Target, a Paenibacillus transcriptional regulator with an XRE-family helix-turn-helix domain (possibly just one domain of the protein): MNATPAYLKNTLRSLRVRLGLSQKDAAKMLGISDATLRIWEEDSTKISQKKVWEIERIYYTKQDFIFFGPESAFSEILQRQAVLDKN

Starting antibody Fv: VH: EVQLVQSGAEVKKPGESLKISCKGSGYTFTNSYIGWVRQMPGKGLEWMGVINPGNSDTRYSPSFQGQVTISADKSISTAYLQWSSLKASDTAMYYCARSKMYGPGIYPPFEYDVWGKGTTVTVSS VL: QSVLTQPPSASGTPGQRVTISCSGSSSNIGGTLVYWYQQLPGTAPKLFIYRNFFRPSGVPDRFSGSKSGTSASLAISGLRSEDEADYYCAAEEYSSETLVFGTGTKVTVL

Predicted complex (target, then binder):
Amino acid sequence: MNATPAYLKNTLRSLRVRLGLSQKDAAKMLGISDATLRIWEEDSTKISQKKVWEIERIYYTKQDFIFFGPESAFSEILQRQAVLDKN
Amino acid sequence: EVQLVQSGAEVKKPGESLKISCKGSGYTFTNSYIGWVRQMPGKGLEWMGVINPGNSDTRYSPSFQGQVTISADKSISTAYLQWSSLKASDTAMYYCARSKMYGPGIYPPFEYDVWGKGTTVTVSS
Amino acid sequence: QSVLTQPPSASGTPGQRVTISCSGSSSNIGGTLVYWYQQLPGTAPKLFIYRNFFRPSGVPDRFSGSKSGTSASLAISGLRSEDEADYYCAAEEYSSETLVFGTGTKVTVL
């Protein structure tokens, strides 16, 4: 009920891009491999809570504003909510 | 374009109060943090604190907690730095600087990409 | 009290590479992002490096930042006379969510 609306959330990929970071640089900042970050950006469902807290610090974003799940699922959610913006 | 315009130089005596200002223009004022930085004559930069003008959330350096007040009036896009009783050791240059927000929930508070020109404060008898 | 320690000065001749160290701790440099500011005499500071190693538009690519463990470094390759300035590192103090500047380094071009 009080969940952050999807249009206010970012995926890990969108956060990185909005902050001007390459995957390589972001992975370096997070202390993980490029391959791990690529996997997380396709589907962020299984990221540990410890790493979520590190993501909050490095990406300057509270987890309530981060979408965790498959990237394609978020795109579908946004398409449905785009109608609300136009109304 | 994006600017921070600071109030003019001040010459004061110890014990007097003072409030200096920093007015933002060319951007949405509540979409950025405003930080304050002191530089005493011939010395380095000292971070004093930061305010989110949108909700008035304020953080101070431990060295300045209780020594100054940082505030903002978002209706006129202005942040303030204020002393209730000036000391000679408050003689310095005071800068304001902004750190922009990158979108909902993305708030880097310490990435100061725009600076005011500074306000010189001189406190002497 | 947390302090980011920099050498007070560094110098080089035109064309040389100059590096400036910035020593901190796990509660600041080791756990957060590092920034570098240039201050020309009589002017406000200007952001030269953000988030450890990025340059804002307009900052020459001969300036580079790096970070390892609890230390950070600013390198100036191809030193020029206009690089003569004071340089400050900065990092967040994570536990208090505050910022700390380094002690500053005056770069002189010989």

The site combines helical residues, including Leu8, Arg18, Leu19, Asp25, Met29, Arg57 and Ile58, with loop residues such as Leu21 and Tyr60. At the start, CDR-H3 lies against Leu8, Leu19 and Tyr60. CDR-L1 meets Met29, Ile58 and Tyr60, CDR-L2 covers the stretch from Leu21 to Met29, and CDR-L3 reaches Arg57.

H: and L: mark the antibody's heavy and light chains, each numbered sequentially, and unprefixed residues belong to the target. Nothing here has been assayed; all structures and effects on binding are model predictions.

## Step 1: H:Pro109 and L:Ser96

In simulations, the variant with H:Pro109 to Asn and L:Ser96 to Leu binds more favorably than the starting design. H:Asn109 rests on Tyr60 as the proline did, and L:96 makes no lasting contact in either form. Nearby, H:Tyr107 picks up Tyr60, and H:Pro104 reaches Arg18 and Thr61. Removing a rigid proline may let CDR-H3 settle, though neither swap is tested alone. This variant becomes the current lead.

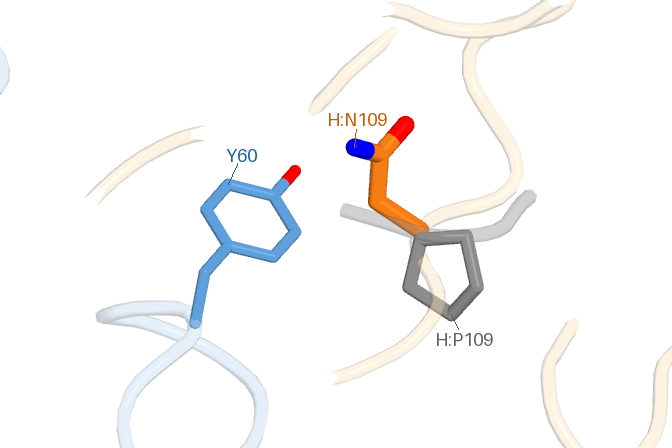
H:Pro109 to Asn beside Tyr60, with the old side chain gray, the new one orange and the target blue. Each close-up shows one of several predicted models, with close polar atoms joined by dashes; the description keeps to bonds found in a majority of the models.

## Step 2: H:Ile106 and L:Glu93

The predicted effect of H:Ile106 to Ala with L:Glu93 to Asp is strongly favorable. H:106 only grazes the target before and after, and L:93 has no steady contact. H:Tyr102 gains a backbone hydrogen bond to Arg18, and H:Pro104 moves from Arg18 and Thr61 onto hydrophobic Leu8 and Phe65, while L:Tyr94 loses a backbone bond to Arg57. The benefit may lie in this reseating of CDR-H3. Both swaps are carried forward.

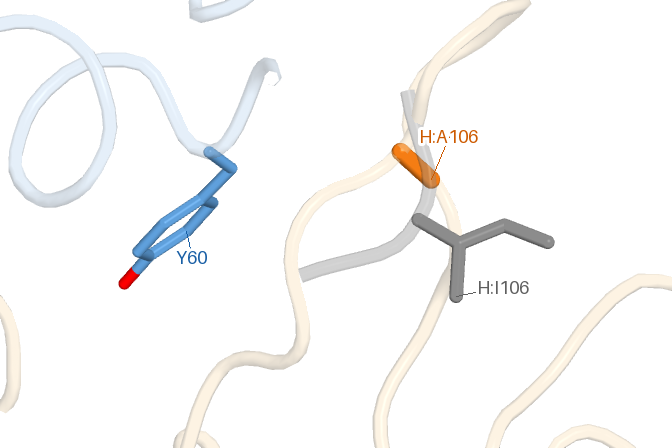
H:Ile106 to Ala, shown with Tyr60.

## Step 3: H:Pro104 and L:Arg51

With H:Pro104 to Lys and L:Arg51 to Lys, the antibody is predicted to bind much more weakly than the current lead. H:Lys104 keeps Leu8 but loses Phe65. In CDR-L2, the arginine hydrogen-bonded to the backbone of Leu19; the lysine bonds to that of Ile58 instead, and L:Tyr35 loses its bond to Tyr60. Keeping the positive charge at L:51 does not preserve these bonds. Neither swap is kept.

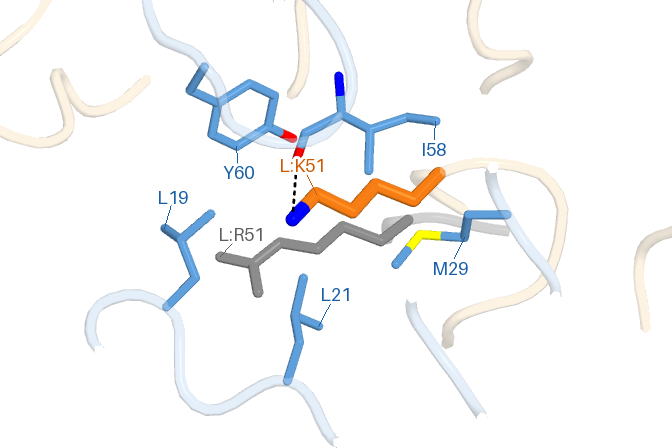
L:Arg51 to Lys among Leu19, Leu21, Met29, Ile58 and Tyr60.

## Step 4: H:Glu111 and L:Tyr35

The variant carrying H:Glu111 to Met and L:Tyr35 to Thr is expected to lose much of its affinity. Both original side chains hydrogen-bond to Tyr60. Methionine, a poor bonding partner, only brushes it, and the short threonine has no stable contact. Stripping Tyr60 of these partners is the likely cost, and the lead stands.

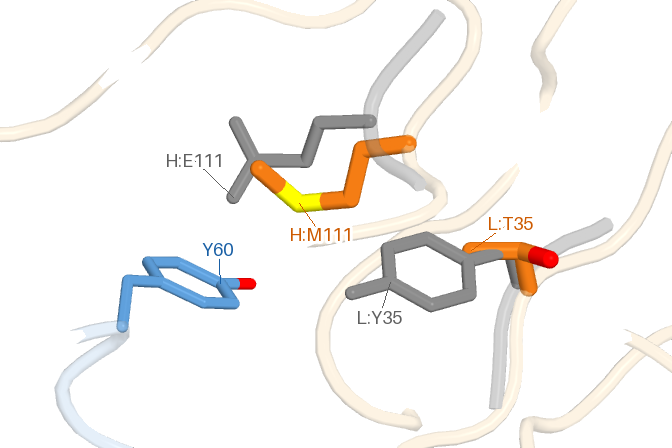
H:Glu111 to Met and L:Tyr35 to Thr around Tyr60.

## Step 5: H:Ala106 and L:Phe53

Modelled with H:Ala106 to Gly and L:Phe53 to Ile, the antibody binds far less favorably than the current lead. The phenyl ring lay across Asp25, Lys28 and Met29, whereas isoleucine just skims Asp25. H:Gly106 stays peripheral, but H:Pro104 slips off Leu8. Lost ring packing and a looser CDR-H3 could both contribute. The pair is dropped.

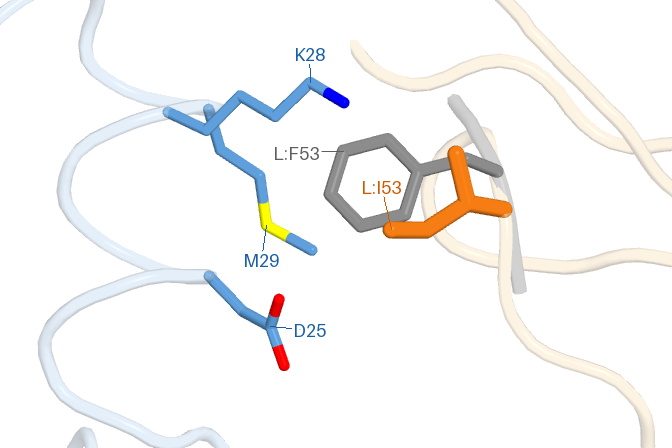
L:Phe53 to Ile against Asp25, Lys28 and Met29.

## Step 6: L:Tyr94

The computed effect of L:Tyr94 to Met is favorable. In CDR-L3, tyrosine lay against Trp53 and Arg57; methionine keeps Arg57 and trades Trp53 for Glu54. A flexible chain may fit the aliphatic stems of these charged residues better than a rigid ring. H:Glu111 loses its packing against Tyr60 but keeps the hydrogen bond. L:Met94 joins the lead.

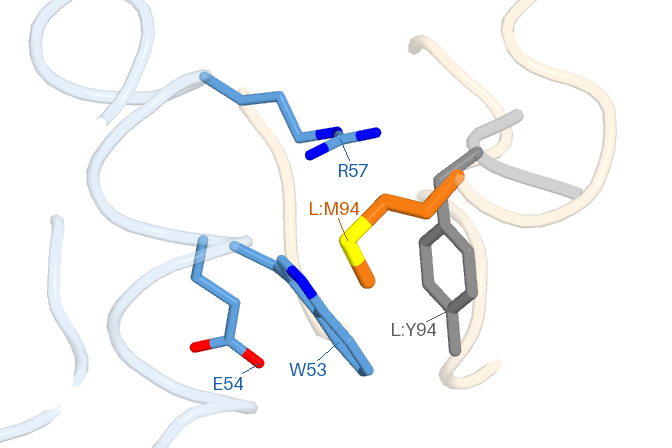
L:Tyr94 to Met with Trp53, Glu54 and Arg57.

## Step 7: H:Glu111

H:Glu111 to His gives a binder predicted to be weaker than the current lead. Histidine makes only glancing contact with Tyr60, where the carboxylate formed a hydrogen bond, and L:Arg51 loses its bond to Leu19. Together with step 4, this suggests that Tyr60 favors a well-placed acceptor here. Glutamate stays.

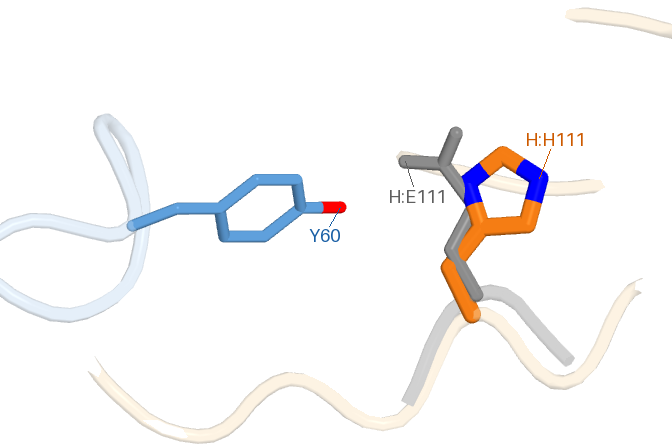
H:Glu111 to His next to Tyr60.

## Step 8: H:Gly103 and L:Arg51

Combining H:Gly103 to Tyr with L:Arg51 to Tyr is expected to reduce affinity sharply. Previously, the glycine sat lightly against Arg18, and the arginine bonded to Leu19 and leaned on Met29. The model cannot place this variant reliably, so there are no new contacts to explain the result. The lead is unchanged.

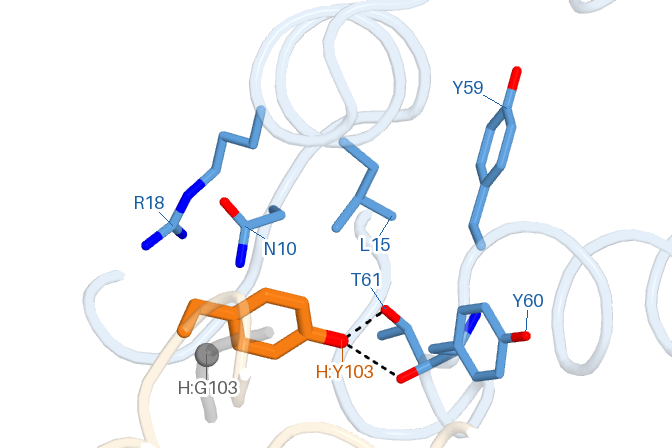
H:Gly103 to Tyr, drawn with Asn10, Leu15, Arg18, Tyr59, Tyr60 and Thr61.

## Step 9: H:Tyr107 and L:Arg51

In simulations, H:Tyr107 to Met with L:Arg51 to Phe binds much less favorably than the current lead. Methionine preserves the tyrosine's packing on Glu56, Arg57 and Tyr60 through Lys62, and its backbone bond with Tyr60, but loses the hydrogen bond to Arg57. L:Phe51 contacts Leu21, Met29 and Tyr60 but cannot bond to Leu19, and L:Leu33 leaves Met29. Hydrophobic contact apparently fails to replace the polar bonds, and both swaps are discarded.

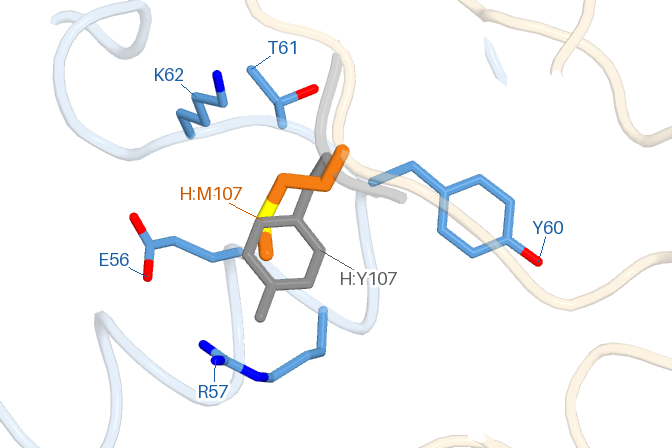
H:Tyr107 to Met with Glu56, Arg57, Tyr60, Thr61 and Lys62.

## Step 10: H:Tyr102 and H:Gly103

The modelled effect of H:Tyr102 to Gln with H:Gly103 to Trp is detrimental. Tryptophan adds contact with Leu15, Arg18 and Leu19 and a hydrogen bond to Thr61. However, H:Gln102 retains only Tyr60, giving up Leu19 and the backbone bond to Arg18, and H:Pro104 leaves Leu8 and Phe65. The new contacts seem not to repay those losses, so the lead holds.

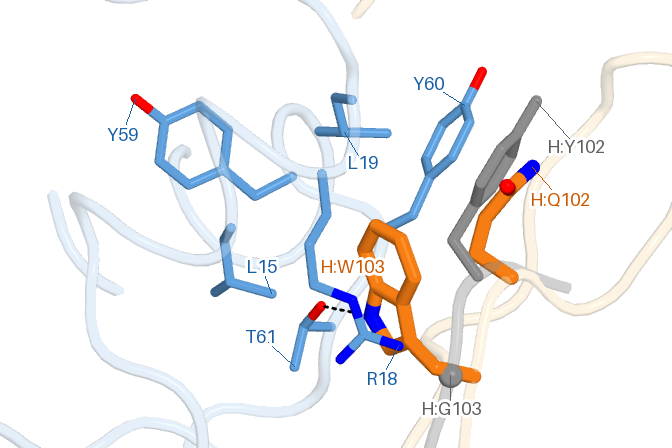
H:Tyr102 to Gln and H:Gly103 to Trp near Leu15, Arg18, Leu19, Tyr60 and Thr61.

## Step 11: H:Gly105 and L:Phe54

With H:Gly105 to Ala and L:Phe54 to Val, predicted binding is far weaker than for the current lead. Alanine keeps the backbone bond with Lys62 and adds Phe65, but H:Tyr102 loses Arg18 and Leu19, and H:Pro104 loses Leu8. Valine gives up the ring's contact with Leu21 and Asp25 and merely grazes Met29. Either a displaced CDR-H3 or the smaller CDR-L2 side chain could be responsible. Neither swap is retained.

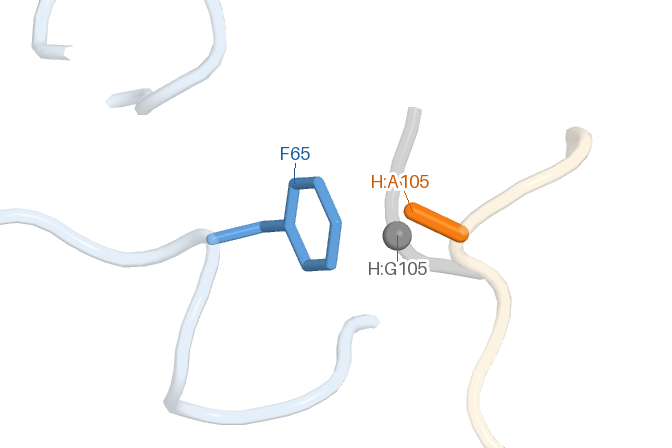
H:Gly105 to Ala beside Phe65.

## Step 12: L:Arg51

The L:Arg51 to Leu variant is expected to lose a great deal of affinity. Leucine sits against Met29 and Tyr60 but cannot bond to the Leu19 backbone, and L:Leu33 comes off Met29. This lone swap shows that replacing the arginine can be enough for a large predicted loss, probably because its long side chain delivers a hydrogen-bond donor to Leu19. Arginine stays.

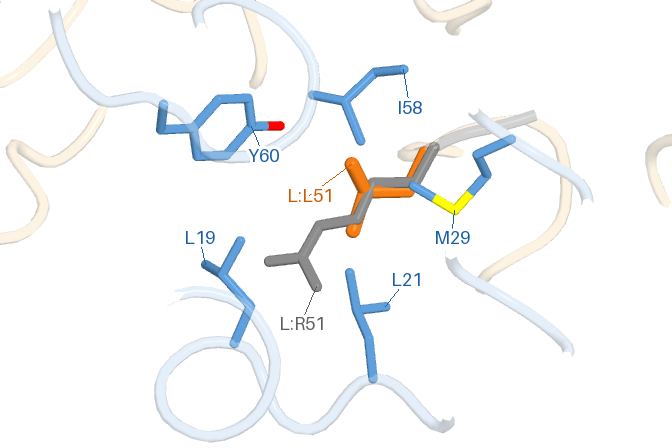
L:Arg51 to Leu among Leu19, Leu21, Met29, Ile58 and Tyr60.

## Step 13: H:Tyr107 and L:Phe54

The simulated variant with H:Tyr107 to Asn and L:Phe54 to Asn binds far less favorably than the current lead. H:Asn107 holds on to Tyr60 and bonds to the Glu56 backbone, but loses Arg57, Thr61 and Lys62. L:Asn54 leaves Asp25 and scarcely reaches Leu21. Small polar side chains probably cover too little of the surface the rings occupied. The pair is set aside.

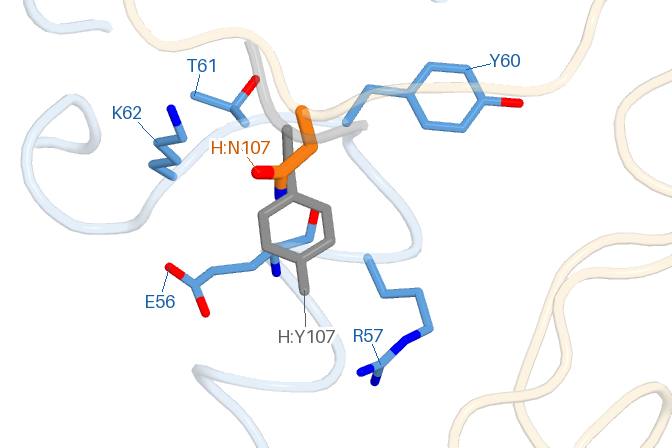
H:Tyr107 to Asn with Glu56, Arg57, Tyr60, Thr61 and Lys62.

## Step 14: L:Phe54

The predicted effect of L:Phe54 to Leu is about neutral. Leucine exchanges Leu21 and Asp25 for Met29. A sizeable hydrophobic side chain therefore seems sufficient here, even without a ring. With no clear gain, the lead keeps phenylalanine.

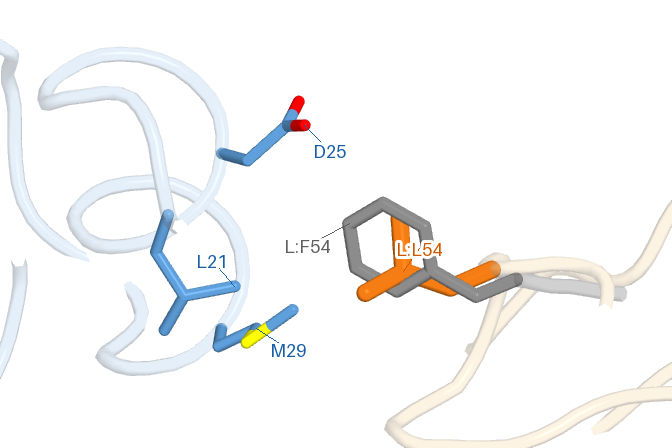
L:Phe54 to Leu with Leu21, Asp25 and Met29.

## Step 15: L:Leu33 and L:Arg51

L:Leu33 to Phe with L:Arg51 to Gly yields a binder computed to be much weaker than the current lead. In CDR-L1, phenylalanine keeps Met29 and Ile58 but trades Tyr60 for Arg57. Glycine loses the bond to Leu19 and hardly meets Met29, while L:Tyr35 lets go of Tyr60 and L:Phe53 of Asp25. Given step 12, losing the arginine could suffice, leaving the effect of L:Phe33 unclear. Neither swap is adopted.

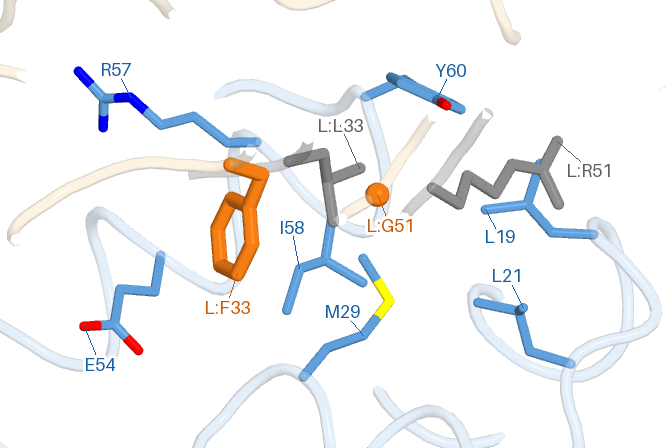
L:Leu33 to Phe and L:Arg51 to Gly near Leu19, Met29, Arg57, Ile58 and Tyr60.

## Step 16: H:Ala106

The H:Ala106 to Ser variant is expected to keep roughly the affinity of the current lead. Serine, like alanine, only brushes Tyr60 and Lys62, and H:Glu111 regains some packing on Tyr60. This edge position appears to tolerate a small polar group without profiting from it. Alanine stays.

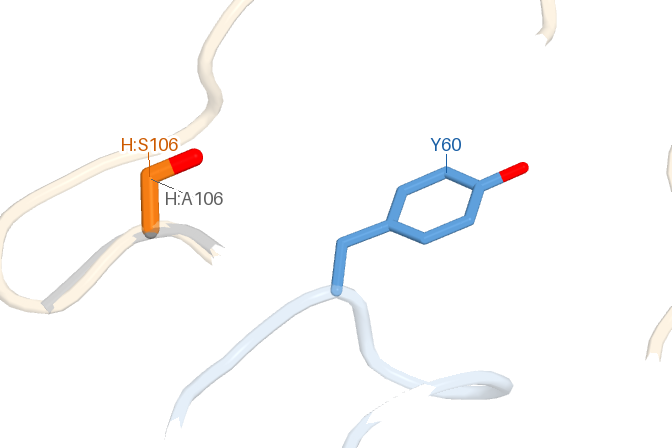
H:Ala106 to Ser beside Tyr60.

## The resulting design

The best design is the lead from step 6, carrying H:Ile106 to Ala, H:Pro109 to Asn, L:Glu93 to Asp, L:Tyr94 to Met and L:Ser96 to Leu. It is predicted to bind far better than the starting antibody, with a confidently modelled interface.

Its sequence: VH: EVQLVQSGAEVKKPGESLKISCKGSGYTFTNSYIGWVRQMPGKGLEWMGVINPGNSDTRYSPSFQGQVTISADKSISTAYLQWSSLKASDTAMYYCARSKMYGPGAYPNFEYDVWGKGTTVTVSS VL: QSVLTQPPSASGTPGQRVTISCSGSSSNIGGTLVYWYQQLPGTAPKLFIYRNFFRPSGVPDRFSGSKSGTSASLAISGLRSEDEADYYCAAEDMSLETLVFGTGTKVTVL

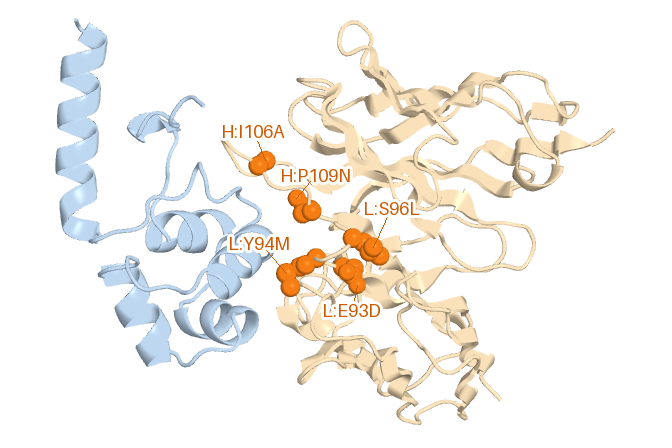
The whole final complex, with the target pale blue, the antibody pale orange and side chains that differ from the start as orange spheres.

## What this target wants

The predictions favor surrounding Tyr60 with hydrogen bonds from H:Glu111, L:Tyr35 and the backbone of H:Tyr107, plus packing from H:Tyr102, H:Asn109 and L:Leu33. They consistently favor arginine at L:51, bonded to the Leu19 backbone. Arg57 takes a hydrogen bond from H:Tyr107, a salt bridge from L:Glu92 and packing from L:94, where methionine does better than tyrosine.

Along Leu21 to Met29, the models favor broad hydrophobic side chains: phenylalanine at L:53, and phenylalanine or leucine at L:54. In CDR-H3 they favor a compact tip, with H:Pro104 on Leu8 and Phe65, H:Gly105 bonded to the Lys62 backbone, and alanine or serine at H:106.

The clearest swaps to avoid, as modelled, are those replacing L:Arg51 or H:Glu111. Enlarging the CDR-H3 glycines or removing the rings at H:102, H:107, L:35 and L:53 also looks risky, though that evidence comes only from paired swaps.